The target was a leucine-rich repeat domain protein from Gammaproteobacteria.

Target sequence: MDTALKLDTLSPLGNLKHLELLHITNLKVADESLAFVEHLRSLKELQVSNQFPTEEYAALKAKCGDVKCTHFAPYIYSGLKCSNCGSGQAMVIGKRKPFVCPDCNPKKLEKYQSQFENMVENAT

Starting nanobody, numbered sequentially along the chain: EVQLVESGGGLVQPGRSLTLSCAASGFTVSLRNMGWYRQAPGKQRELVAAIFGTTTYYADSVKGRFTISRDNAKNSIYLQMNSLRPEDTALYYCARGKSSYLDSEPDYWGQGTQVTVSS

Predicted complex (target, then binder):
């Protein structure tokens, strides 16, 4: 089945106090919230898709920074190459955010980096 | 072409300090996961310190003694090494990480600079 599972919210998962690993990659979440994650006291690793607003990932970095998650960053490098220069493309973290080449468009990526870091600071 | 060139190694007495430098070309260091690794003779390479954005990491063996920093205008990173001990003797490498995890495997390495701590 190519259709992802759709849920209104993941907030009930916040009661899973012994959960150590959570993967939410083939799931569409209507309320677009990751706030429940801060209640997962035993969580060590989170695997999550790029479907949530940037501020959700930034808030988790501020509150749950010791949880291993690739999306607790302004962007990630995944191996997709820039067609212009061959450099690795950065996937900007957040719903509907673009891929940006760090070598062709460094100032654009710097802007996203600054925005993310400001969000982390403000969520403290 | 990506290049990483380390400098600043040498022979020093225990308790002294050194500053290592890594000049990068072919990419922007402020936009990448950058790290310092070391390899003592007969040992595996180990991550010593890393920086990505405003986030830093230090191995327990160097925490409080070593400081990683970045100068964006010079496209360079540095390792300030204080209170050096004989066990810090190693070949020190600058490296660029593949991903946003500070402990990710590097995709580019420098040639290394030797640090020897001996009386």

All structures and binding outcomes described here were computed, and none was measured.

## Variant 1: S100D

The first mutation, S100D, replaced a serine in the binder's CDR3 that hydrogen-bonded to the backbone of target Y75. Predicted binding was impaired, and the starting design remained the incumbent, the best design so far. The variant could not be placed reliably on the target. A charged carboxylate may have been a poor substitute for a hydroxyl, which can donate a hydrogen bond and costs less to bury.

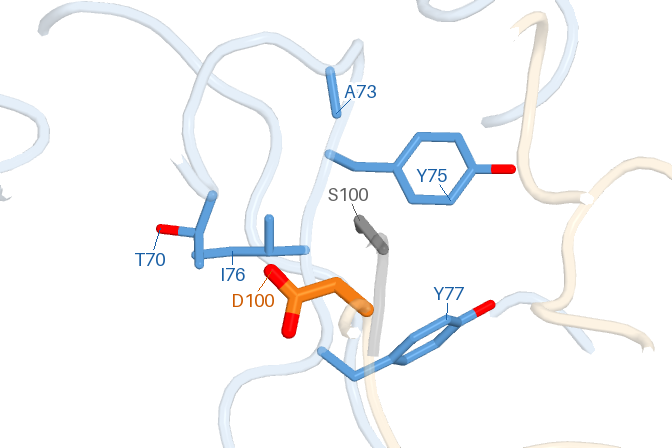
S100D near target Y75, I76 and Y77, with the old side chain in gray, the new one in orange and target residues in blue. Here and below, any dashes link polar atoms that lie close in one sampled model; the text follows the consensus of the predictions, so the two can differ.

## Variant 2: R32I

In CDR1, R32I exchanged an arginine that lay against target Y77 and hydrogen-bonded to target S87. The predicted direction of binding was downward, and the mutation was discarded. No dependable binding orientation emerged. Isoleucine lacks the reach, charge and hydrogen-bond donors of arginine, any of which could have mattered.

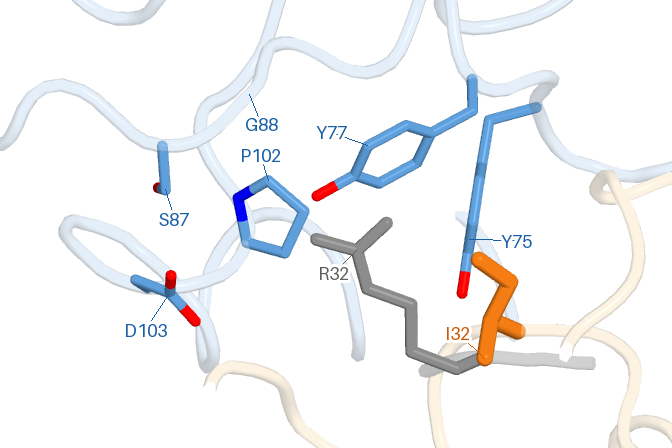
R32I with target Y77, S87, P102 and D103.

## Variant 3: S99M

S99M lengthened a CDR3 residue that only grazed target Y77. Were the binder to take on this mutation, the expected result would be essentially no change in binding, so the incumbent stood. Methionine brushed target T70 and Y77, apparently without burying enough surface to matter.

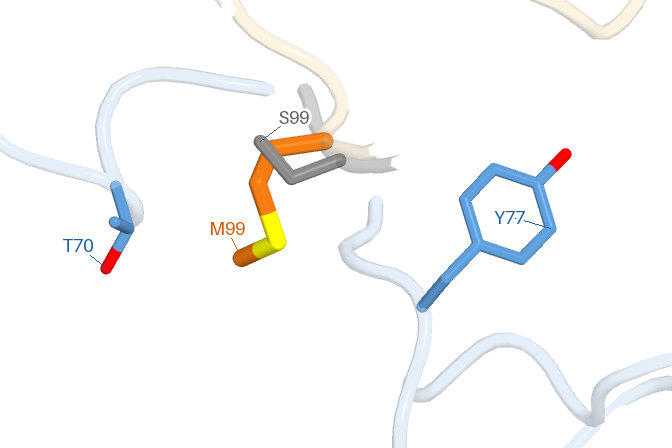
S99M beside target T70 and Y77.

## Variant 4: S104G

S104G removed a CDR3 side chain that had no persistent contact with the target. Modelled binding was preserved, and the incumbent was unchanged. Glycine likewise formed no lasting contact, suggesting that the position lay outside the interface.

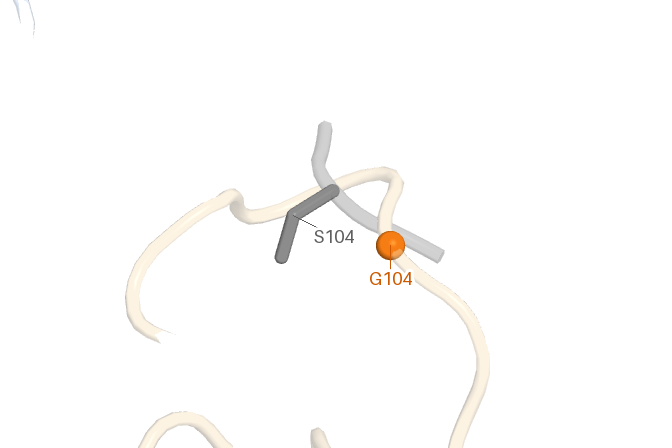
S104G, with no target residue near enough to be drawn.

## Variant 5: T55D

In CDR2, T55D replaced a threonine that hydrogen-bonded to target K61. Predicted binding moved upward, and this variant became the incumbent. D55 formed a salt bridge with the same lysine, so the gain probably came from giving a positively charged group a negative partner in place of a neutral one.

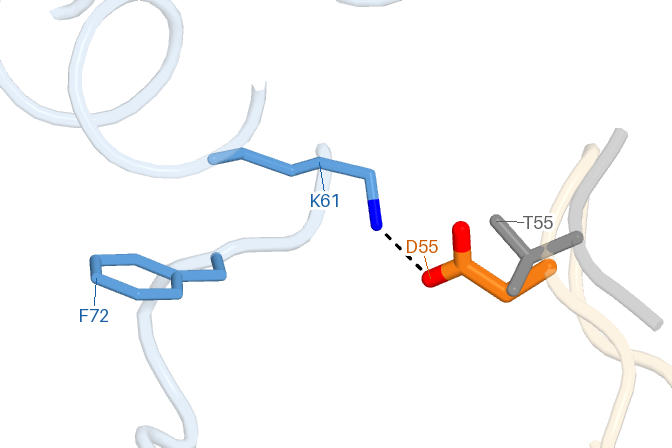
T55D with target K61 and F72.

## Variant 6: Y101L

Y101L altered a CDR3 tyrosine that rested against target K68 and T70. Taking on leucine was predicted to leave binding about the same, and the mutation was not kept. Leucine retained both contacts, which suggested that the aromatic ring was dispensable. Nearby, binder S100 switched its hydrogen bond from the backbone of target Y75 to that of T70.

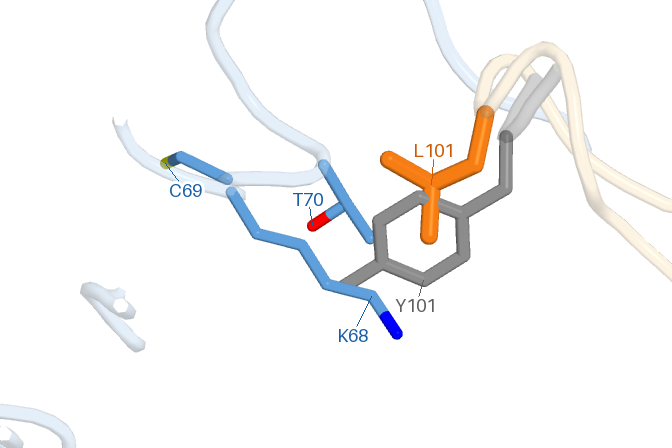
Y101L alongside target K68, C69 and T70.

## Variant 7: R32E

R32E reversed the charge of the CDR1 arginine, which leaned on target Y77 in the incumbent. Computed binding was severely impaired, and arginine was retained. The variant had no reliable placement on the target. Since glutamate cost more than neutral isoleucine had, the site appeared to prefer a positive charge, perhaps because the acidic target residue D103 lay nearby.

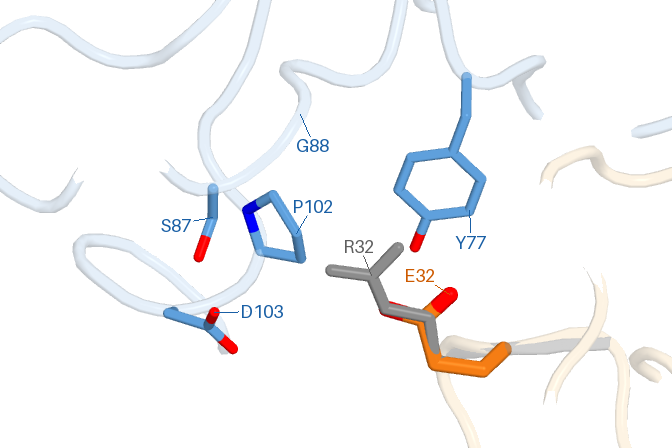
R32E laid onto the earlier design's pose, with target Y77, S87, P102 and D103.

## Variant 8: G26H

G26H added a side chain to a CDR1 position in marginal contact with target D103. Predicted binding moved in neither direction, and the incumbent stayed. Histidine engaged D103 no more than glycine had. Binder Y101 gained contact with target C69 and a hydrogen bond to the backbone of target T70, without evident benefit.

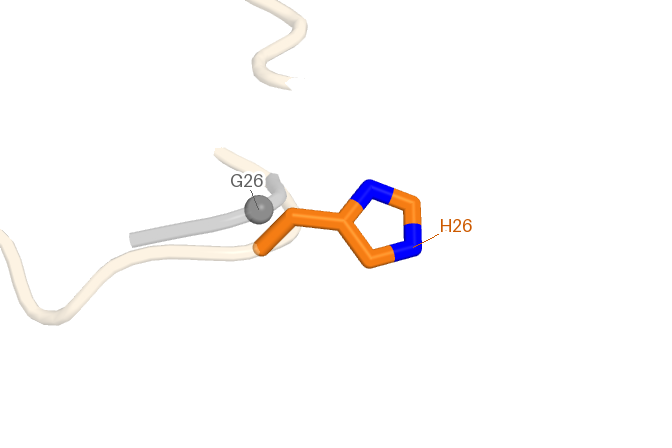
G26H, with no target residue close enough to be drawn.

## Variant 9: F52V

F52V shortened a CDR2 residue whose ring sat against target Y75. Were the binder to adopt it, the predicted result would be a large loss of binding, and it was rejected. The complex could no longer be modelled with confidence. Valine was probably too short to replace the broad contact between the aromatic residues.

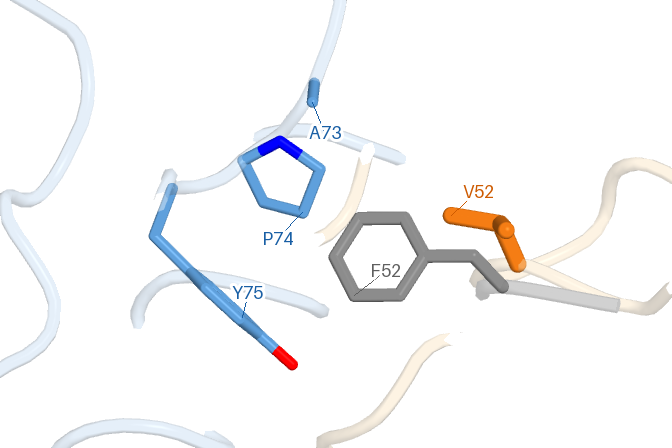
F52V with target A73, P74 and Y75.

## Variant 10: G53F

At the next CDR2 position, G53F replaced a glycine that skimmed target Q113 and E117. Predicted binding was improved, and F53 joined D55 in the incumbent. The new ring settled against target A73, P74, Q113, F116 and E117, plausibly filling space between a loop and a helix.

Hydrogen bonds also shifted elsewhere. Binder R32 regained its bond to target S87, and binder S100 moved from the backbone of target Y75 to that of Y77. The backbones of binder S30 and L31 lost their bonds to target Q113 and Y75, respectively.

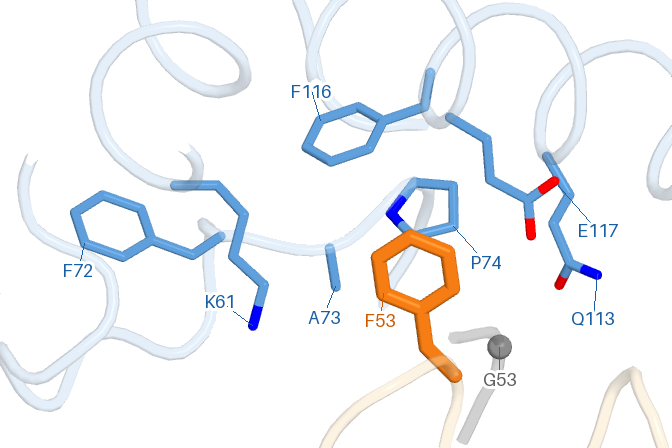
G53F among target A73, P74, Q113, F116 and E117.

## Variant 11: F52V and S100Q

This variant combined F52V with S100Q. Binder F52 had contacted target Y75, while binder S100 had touched target I76 and hydrogen-bonded to the backbone of Y77. The computed direction of binding was downward, and neither mutation was carried forward.

V52 had no stable target contact, and Q100 kept I76 but lost the hydrogen bond. Binder F53 left target Q113, F116 and E117 for Y75, while binder T54 came against E117. The earlier result made F52V a likely contributor, but the effect of S100Q was not isolated.

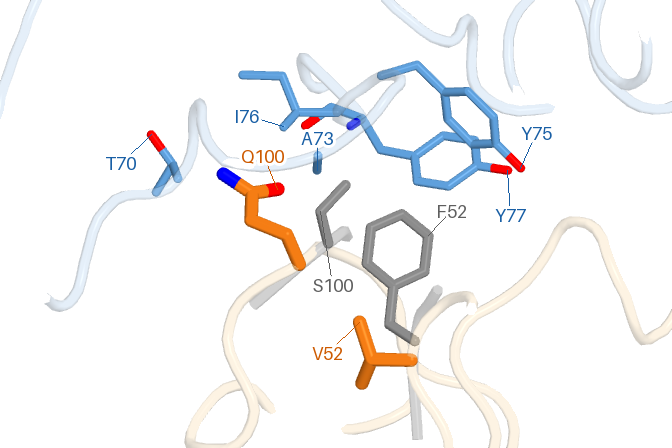
F52V and S100Q with target A73, Y75, I76 and Y77.

## Variant 12: S99M

S99M was tried again, now alongside F53 and D55, with the serine still in light contact with target Y77. Its adoption was predicted to make no appreciable difference to binding, and the incumbent held. Methionine also only brushed Y77. The backbone hydrogen bonds from binder S30 and L31 to target Q113 and Y75 returned, whereas binder L31 and Y101 lost contact with target P102 and T70, respectively.

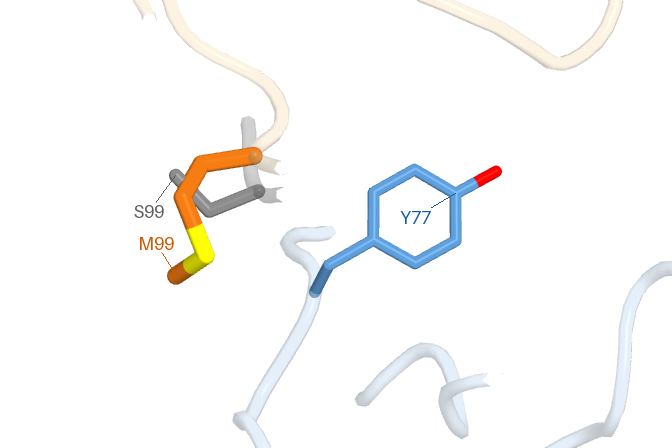
S99M next to target Y77.

## Variant 13: G26R and S99M

G26R and S99M together changed binder residues that had only glancing contacts, with target D103 and Y77 respectively. Modelled binding was improved, and both entered the incumbent. R26 still scarcely reached D103, and M99 grazed target Y77, S78 and G79, so the contacts did not explain the gain. Because S99M alone had been neutral in the same background, G26R was implicated, either by itself or jointly with methionine. Longer-range attraction between arginine and D103 was one possibility.

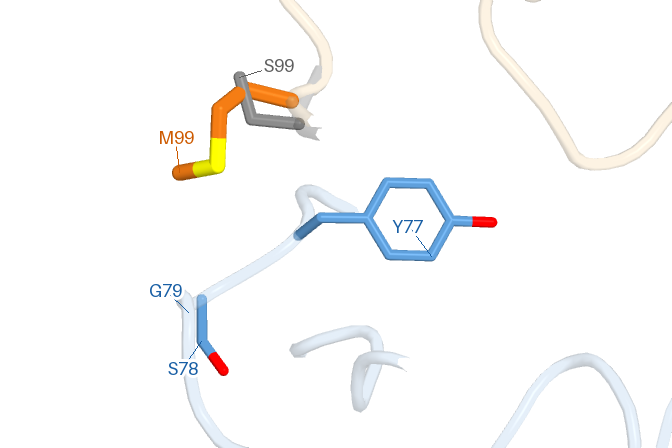
S99M with target Y77, S78 and G79.

## Variant 14: S100I

S100I replaced the CDR3 serine that adjoined target I76 and hydrogen-bonded to the backbone of target Y77. Predicted binding shifted downward, and serine was kept. Isoleucine maintained the I76 contact but could not form the hydrogen bond. A restored backbone bond from binder S30 to target Q113 and closer contact between binder M99 and target Y77 did not compensate. Together with the aspartate and glutamine variants, this suggested that a small, neutral, polar residue best suited a position so close to the target backbone.

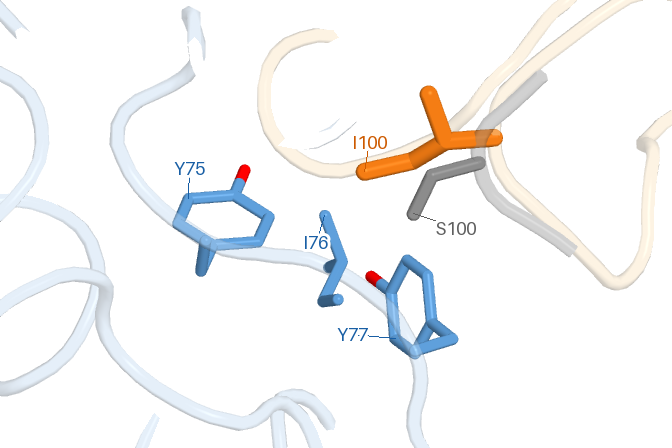
S100I beside target Y75, I76 and Y77.

## Variant 15: L31V

L31V trimmed a CDR1 leucine that nestled against target P102, P106, L109 and E110, and whose backbone hydrogen-bonded to target Y77. With valine, the predicted result was an improvement in binding, and the variant became the incumbent.

V31 kept all of these contacts except E110 and added a backbone hydrogen bond to target Y75. Binder S30 now hydrogen-bonded to target E110 and, through its backbone, to Q113, while binder T28 met target P106. The smaller side chain may have let the whole loop seat more closely.

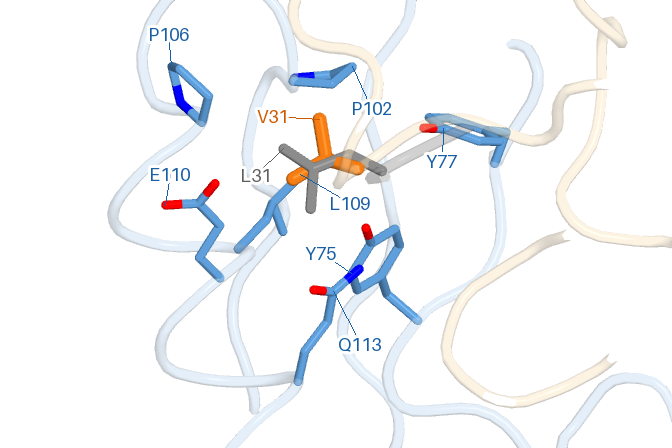
L31V among target Y75, Y77, P102, P106, L109 and E110.

## Variant 16: T28P

T28P changed the CDR1 threonine that lay against target P106. Predicted binding was greatly impaired, and the mutation was discarded. Proline still contacted P106, so the contacts offered no explanation. Its constrained backbone and lack of an amide hydrogen may have disfavored the bound shape of CDR1.

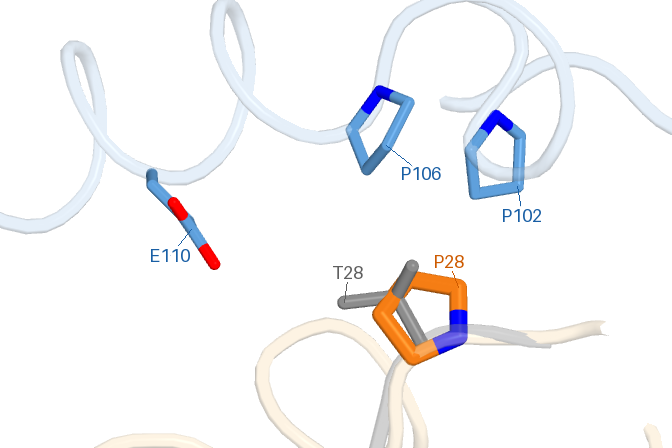
T28P with target P102, P106 and E110.

## The resulting design and the target's preferences

The best design overall carried G26R, L31V, G53F, T55D and S99M. It was predicted to bind far better than the starting nanobody, and its interface was modelled with confidence.

Final sequence: EVQLVESGGGLVQPGRSLTLSCAASRFTVSVRNMGWYRQAPGKQRELVAAIFFTDTYYADSVKGRFTISRDNAKNSIYLQMNSLRPEDTALYYCARGKMSYLDSEPDYWGQGTQVTVSS

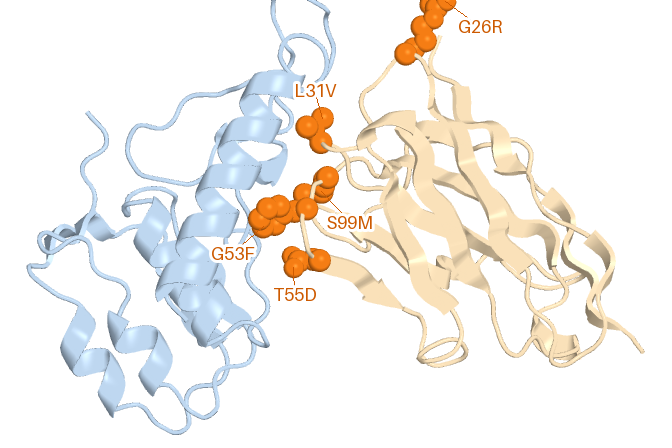
The final complex, with the target in pale blue, the binder in pale orange and side chains that differ from the start as orange spheres.

In CDR1, the predictions favored a compact hydrophobic residue at position 31, facing target P102, P106 and L109, with its backbone hydrogen-bonded to target Y75 and Y77. Binder T28 and S30 supported it along the target helix. Position 32 favored a long, positive side chain, and in the final model R32 lay against target P102 and formed a salt bridge with D103.

In CDR2, they favored aromatic residues at position 52, against target Y75, and at position 53, against target K61, P74, Q113, F116 and E117, together with an acidic residue at 55 to pair with K61. In CDR3, the small serine at 100 was preferred beside target I76 and Y77. Binder positions 26, 99, 101 and 104 tolerated the substitutions tried, and R26 with M99 helped for reasons the contacts left unclear.

The predictions argued against proline at binder position 28, removing or reversing the charge at 32, shrinking the aromatic residue at 52, and placing an acidic or bulkier side chain at 100.